# Editing a minibinder against a nuclear transport factor 2 family protein

The target, a bacterial nuclear transport factor 2 family protein: MNREPEWIGEFSLDDKESINSLRAKQVFAIENGNANAYRELCTDDILLMLQGNDVVAGKSDFYESELKLFSNVKFESIKQIPIRIERQGNLAVEVGRQELVVAASAESPKDYKSDRKYSHVLRKTSDGWRFAVLMSNNSE

The starting binder, 65 residues long: MSKLTPDELKIVAKGFLGMDSVPELQDLFAKLWFKDMKGKDPTEEELEELRENFHDILEYYIENV

The site lies mostly on the target's strands. It offers nonpolar side chains, including Leu47, Met49, Leu91, Val93, Val121 and Met135, alongside polar or charged ones such as Glu86, Gln88, Lys117 and Asn137. Loops contribute Asp45, Gln51, Gly52 and Val55.

All structures here are predictions, and every effect on binding is computed from them rather than measured. Each step edits the current lead, the best design so far, and is compared with it. That is initially the starting binder, which has no reliable placement on the target.

## Step 1: G18I

Problem: What happens when the binder's Gly18, in helix 1, gains a branched, nonpolar side chain?

Solution: G18I reduces predicted binding and is dropped. Isoleucine needs more room and allows fewer backbone shapes than glycine, but neither version is placed reliably enough to show whether that matters.

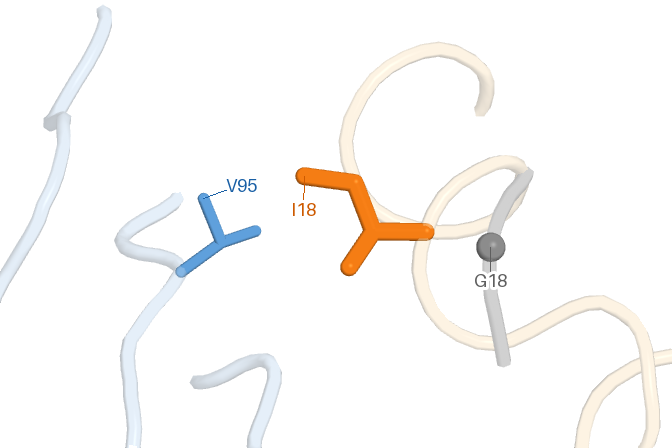
G18I beside the target's Val95, with the old residue in gray, the new side chain in orange and target residues in blue. Only one of the repeated predictions is pictured each time, with dashes for its possible hydrogen bonds; the text goes by what most predictions agree on, which may be fewer bonds.

## Step 2: I11K

Problem: How does the binder respond to lysine in place of Ile11 in helix 1?

Solution: I11K scores below the current lead and is set aside. Losing a compact hydrophobic side chain may be the cost, though there are no dependable contacts to confirm it.

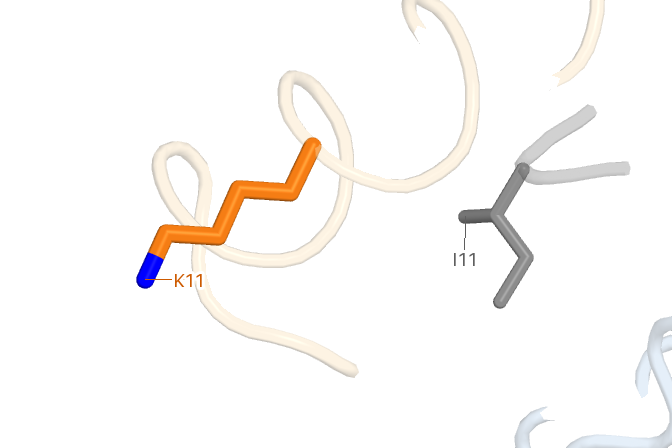
I11K, with the old binder laid onto the new pose.

## Step 3: D7L+K14N

Problem: What follows if the binder's helix 1 loses two opposite charges, Asp7 becoming leucine and Lys14 asparagine?

Solution: Predicted affinity decreases, and neither edit is kept. The binder's placement remains uncertain, and the effects of the two edits cannot be separated.

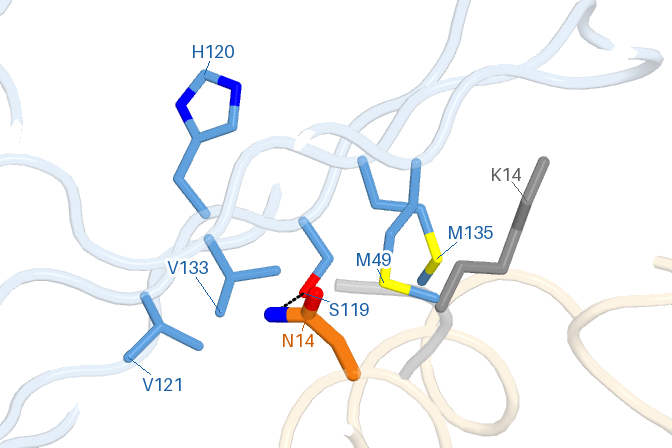
K14N near the target's Met49, Ser119, Val121 and Met135, with the old binder laid onto the new pose.

## Step 4: D7K+M19R

Problem: Suppose the binder becomes more positive, with lysine for Asp7 in helix 1 and arginine for Met19 in a loop. How does it fare?

Solution: The pair is predicted to weaken binding and is discarded. With no trustworthy pose before or after, this comparison cannot assign the loss to either edit.

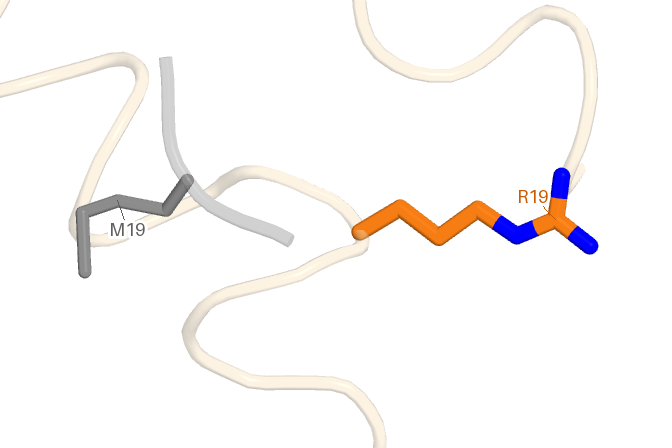
M19R, with the old binder superimposed on the new pose.

## Step 5: E8K

Problem: What does reversing the charge of the binder's Glu8, in helix 1, do?

Solution: E8K reduces predicted binding, so glutamate stays. Both residues suit a helix, which suggests an effect of charge, but no target partner can be identified.

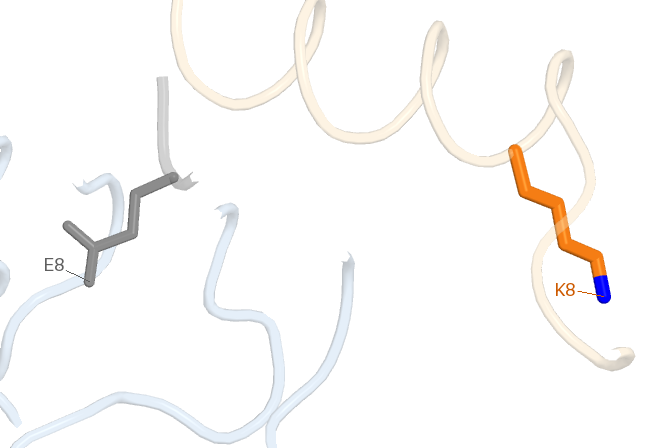
E8K, with the old binder overlaid on the new pose.

## Step 6: I11M

Problem: How does methionine, also nonpolar, compare with the binder's Ile11?

Solution: I11M scores below the current lead and is not kept. Neither pose is dependable, but the result suggests that hydrophobicity alone is insufficient here and that shape may count.

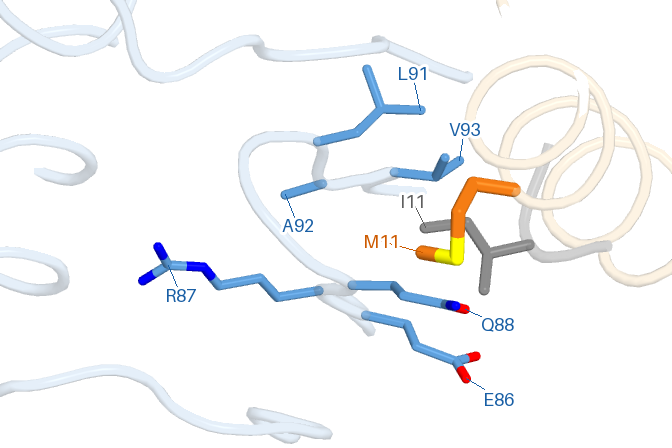
I11M among the target's Glu86, Gln88, Leu91 and Val93.

## Step 7: I11W+M19Q

Problem: What if the binder's Ile11 grows into tryptophan while its loop residue Met19 becomes glutamine?

Solution: Predicted affinity decreases, and both edits are dropped. Either the added bulk or the added polarity could be responsible, and the uncertain structures do not settle which.

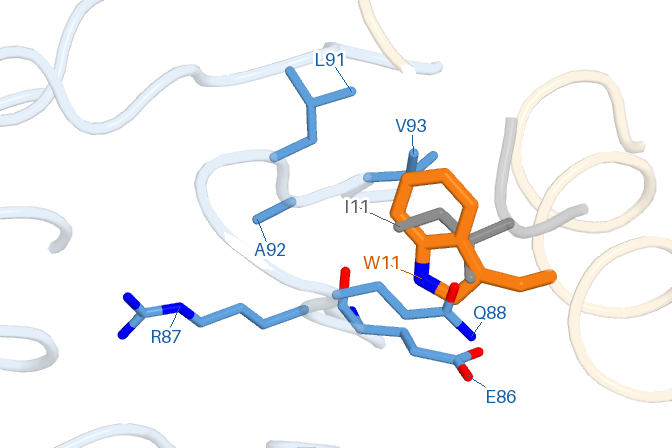
I11W among the target's Glu86, Gln88, Leu91 and Val93.

## Step 8: L4A+D7S

Problem: What comes of two smaller binder side chains, alanine for Leu4 in the opening loop and serine for Asp7 in helix 1?

Solution: Predicted binding is reduced, and the current lead stands. The pair removes nonpolar surface and a negative charge together, with no reliable contacts to explain the result.

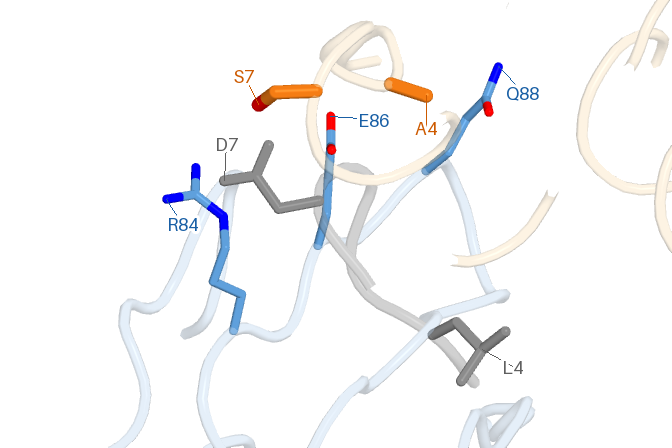
L4A+D7S near the target's Arg84, Glu86 and Gln88, with the old binder laid onto the new pose.

## Step 9: D7R+E8V

Problem: The binder's Asp7 and Glu8 are acidic neighbours in helix 1. How do arginine and valine serve in their places?

Solution: The variant scores below the current lead and is set aside. Valine favors helices less than glutamate does, but neither edit is isolated and the pose is unresolved.

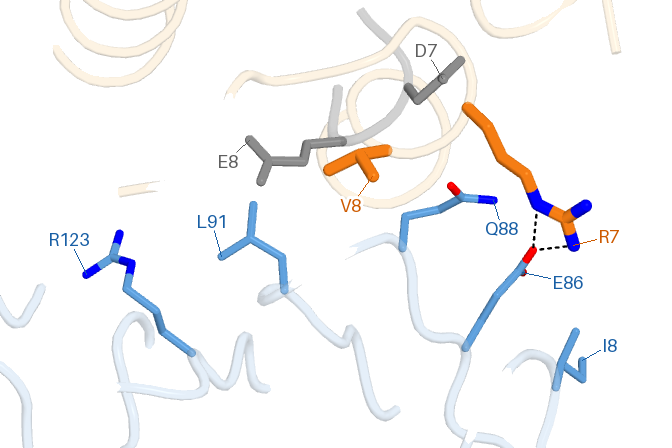
D7R+E8V with the target's Ile8, Glu86, Gln88, Leu91 and Arg123.

## Step 10: K3Y+D20N

Problem: What happens when two binder loop residues turn neutral, Lys3 to tyrosine and Asp20 to asparagine?

Solution: These edits are predicted to weaken binding and are not carried forward. Neither design settles convincingly on the target, so the cause stays open.

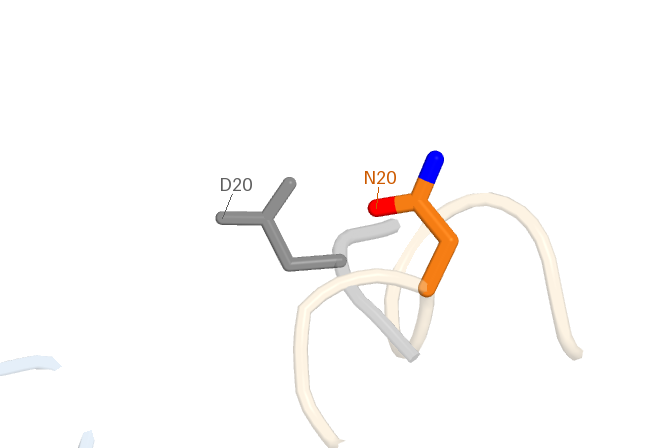
D20N, with the old binder superimposed on the new pose.

## Step 11: F16L

Problem: How does leucine compare with the binder's aromatic Phe16 in helix 1?

Solution: Predicted affinity decreases with F16L, so phenylalanine stays. Its broader nonpolar surface may be useful, an inference from chemistry that these uncertain poses cannot check.

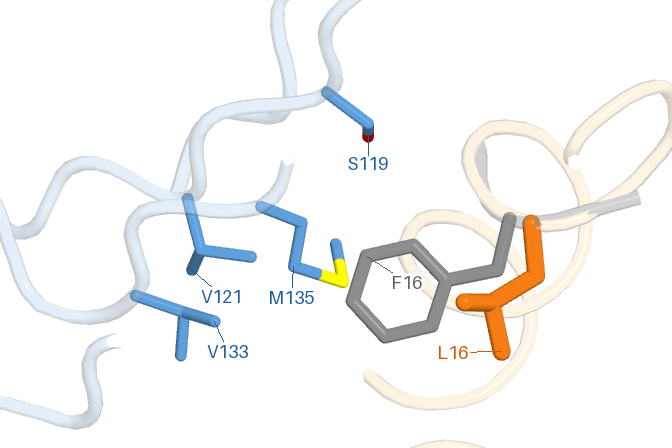
F16L beside the target's Ser119, Val121, Val133 and Met135.

## Step 12: V22L

Problem: What does lengthening the binder's loop residue Val22 to leucine do?

Solution: Predicted binding is essentially unchanged, and the starting binder remains the current lead. The extra carbon brings no evident benefit, and placement is still doubtful.

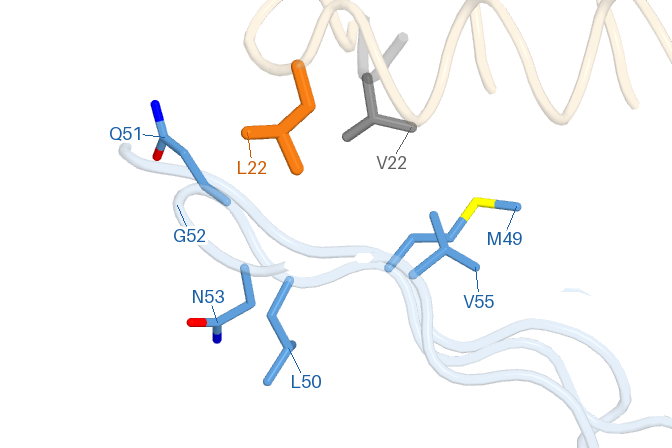
V22L near the target's Met49, Gln51, Gly52 and Val55.

## Step 13: D7K

Problem: What happens when the binder's Asp7 becomes lysine with no accompanying edit?

Solution: D7K improves predicted binding and gives the new current lead. The binder now has a credible pose, with Lys7 resting against the target's Gln88. Lysine's long chain may pack better than aspartate's short one, and its charge may suit a strand carrying the target's Glu86.

This also points to M19R as the liability in step 4. A useful edit can be hidden by its companion.

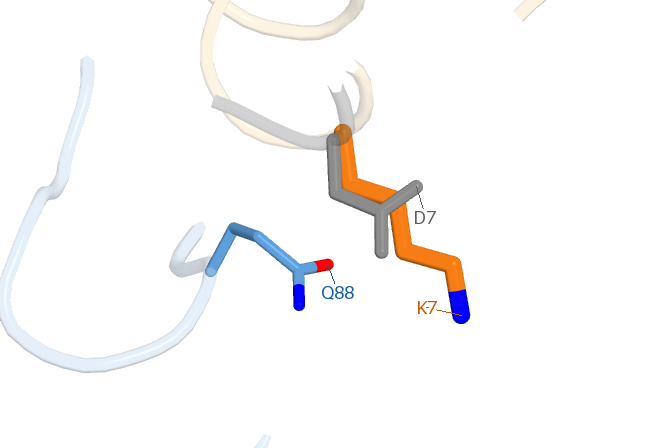
D7K beside the target's Gln88.

## Step 14: I11G

Problem: With Lys7 in place, what follows from replacing the binder's Ile11 with glycine?

Solution: Predicted affinity decreases sharply, and the edit is dropped. Ile11 nestles against the target's Glu86, Arg87, Gln88, Leu91 and Val93, whereas the glycine variant has no reliable pose. Glycine probably leaves that patch uncovered and loosens the helix. Together with the lysine, methionine and paired tryptophan variants, this suggests a preference for a compact, branched hydrophobic residue.

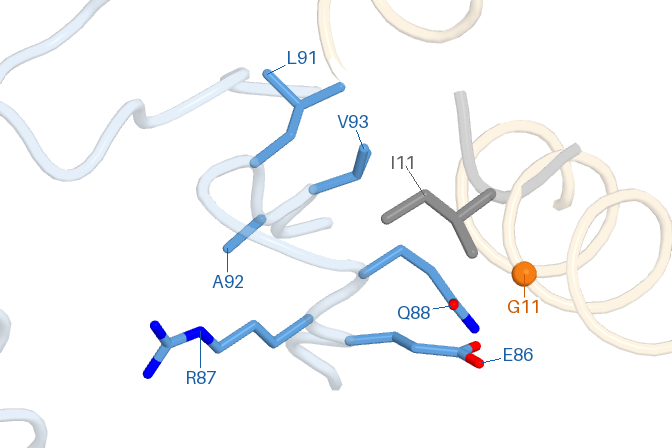
I11G among the target's Glu86, Arg87, Gln88, Leu91 and Val93.

## Step 15: E8Y

Problem: How does an aromatic tyrosine fare in place of the binder's Glu8?

Solution: E8Y scores far below the current lead and is discarded. Glu8 lies against the target's Gln88 and Leu91, and with tyrosine the binder's placement becomes uncertain. The ring may fit poorly, or the negative charge may matter, which would also account for E8K.

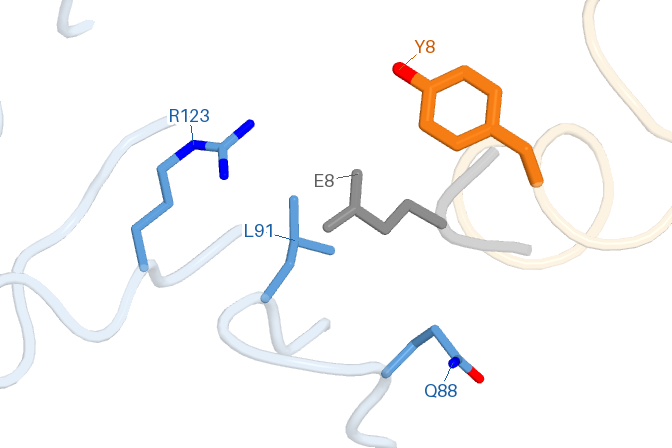
E8Y laid onto the earlier design's pose, near the target's Gln88, Leu91 and Arg123.

## Step 16: S21D+L28D

Problem: What do two new aspartates do for the binder, one replacing Ser21 in a loop and one replacing Leu28 in helix 2?

Solution: The modelled interface improves, and both edits join the current lead. Ser21 only grazes the target's Asn137, and Asp21 has no consistent partner. Position 28 goes the other way: leucine makes no lasting contact, while aspartate sits against the target's Val55.

Elsewhere, the binder's Leu4, Val12 and Val22 gain contacts with the target's Leu91, Val121 and Gln51, respectively, while its Gly15 loses a backbone hydrogen bond to the target's Ser119. The benefit may come from the binder settling differently, and neither edit can take the credit alone.

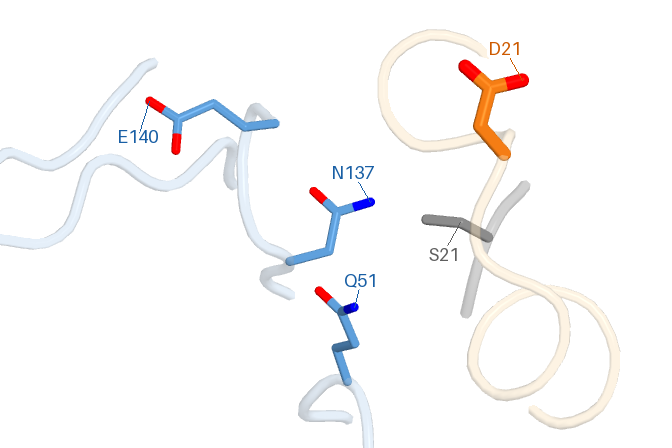
S21D with the target's Gln51, Asn137 and Glu140.

## Step 17: K7E

Problem: What happens if the binder's Lys7 becomes glutamate, also fairly long but oppositely charged?

Solution: K7E is predicted to weaken binding, so lysine stays. Glu7 still touches the target's Gln88, but the binder's Leu4 loses contact with the target's Leu91. Both acidic residues now trail lysine here, consistent with repulsion from the target's Glu86. Arginine, leucine and serine appear only alongside other edits, so they do not test this idea cleanly.

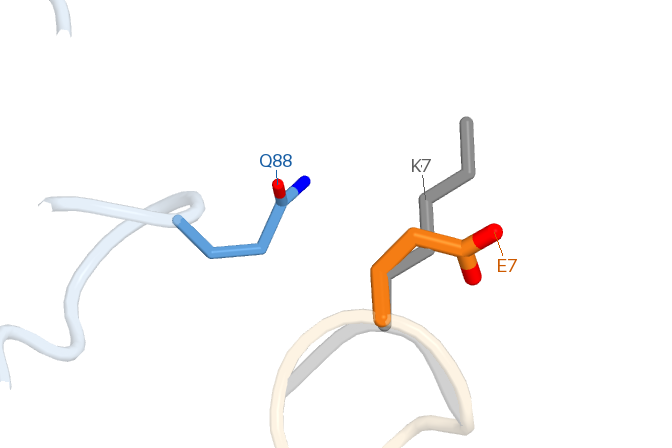
K7E beside the target's Gln88.

## Step 18: L25Q

Problem: How does polar glutamine compare with the binder's nonpolar Leu25 in helix 2?

Solution: Predicted affinity increases greatly, and L25Q is kept. Leu25 lies against the target's Met49, Met135 and Asn137. Gln25 retains the packing against Met135 and adds hydrogen bonds to Asn137 and to the backbone of the target's Met49 and Ser136. Its amide can both donate and accept hydrogen bonds, so it probably satisfies polar groups that leucine can only cover.

The binder's Glu8 and Leu32 also pick up contacts with the target's Gln88 and Met49, respectively, while its Met19 stops packing against the target's Asn137.

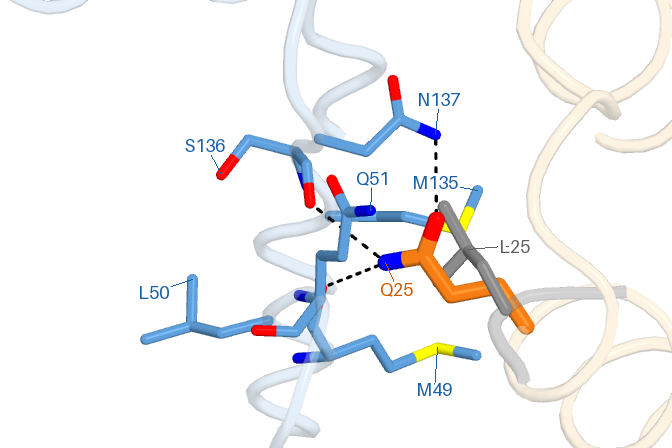
L25Q among the target's Met49, Met135, Ser136 and Asn137.

## The resulting design: D7K+S21D+L25Q+L28D

The best design overall scores far above the starting binder, and its interface is predicted with confidence.

Its sequence: MSKLTPKELKIVAKGFLGMDDVPEQQDDFAKLWFKDMKGKDPTEEELEELRENFHDILEYYIENV

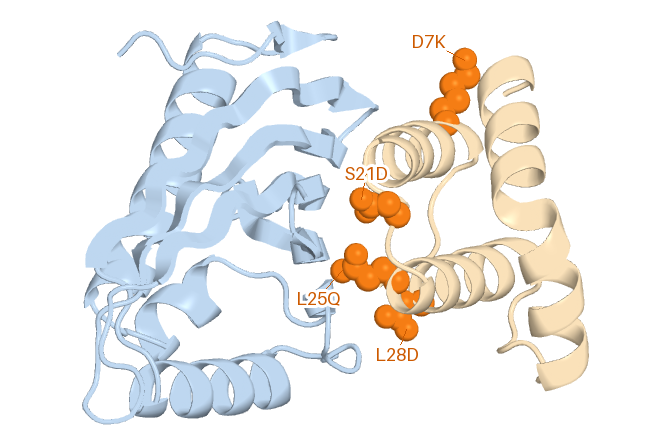
The whole final complex, with the target in pale blue, the binder in pale orange and side chains that differ from the start as orange spheres.

## What this target wants from a binder

Along the binder's helix 1, the predictions favor a branched hydrophobic Ile11 on the target patch around Leu91 and Val93. Charged binder residues flank it: Lys7 and Glu8 meet the target's Gln88, and Lys14 forms a salt bridge with the target's Glu86. The binder's nonpolar Val12 and aromatic Phe16 cover the target's Val121 and Met135.

In the following loop, the favored design lays a flexible, nonpolar Met19 across the target's Lys117 to Ser119, Met135 and Ser136. The binder's Asp21 forms a salt bridge with the target's Lys117 in the final model, although it lacks that contact when first introduced.

On helix 2, the clearest predicted preference is for glutamine at position 25, where its amide reaches the target's backbone and Asn137. The binder's Asp28 extends the interface to the target's Val55, and its Leu32 to the target's Leu47 and Met49.

The predictions argue against an acid at binder position 7, lysine or tyrosine at 8, any of the tested replacements for Ile11, leucine at 16, isoleucine at 18 and arginine at 19. Overall, they favor well-fitted nonpolar side chains over the target's hydrophobic patches, and a hydrogen-bonding partner where its backbone is within reach.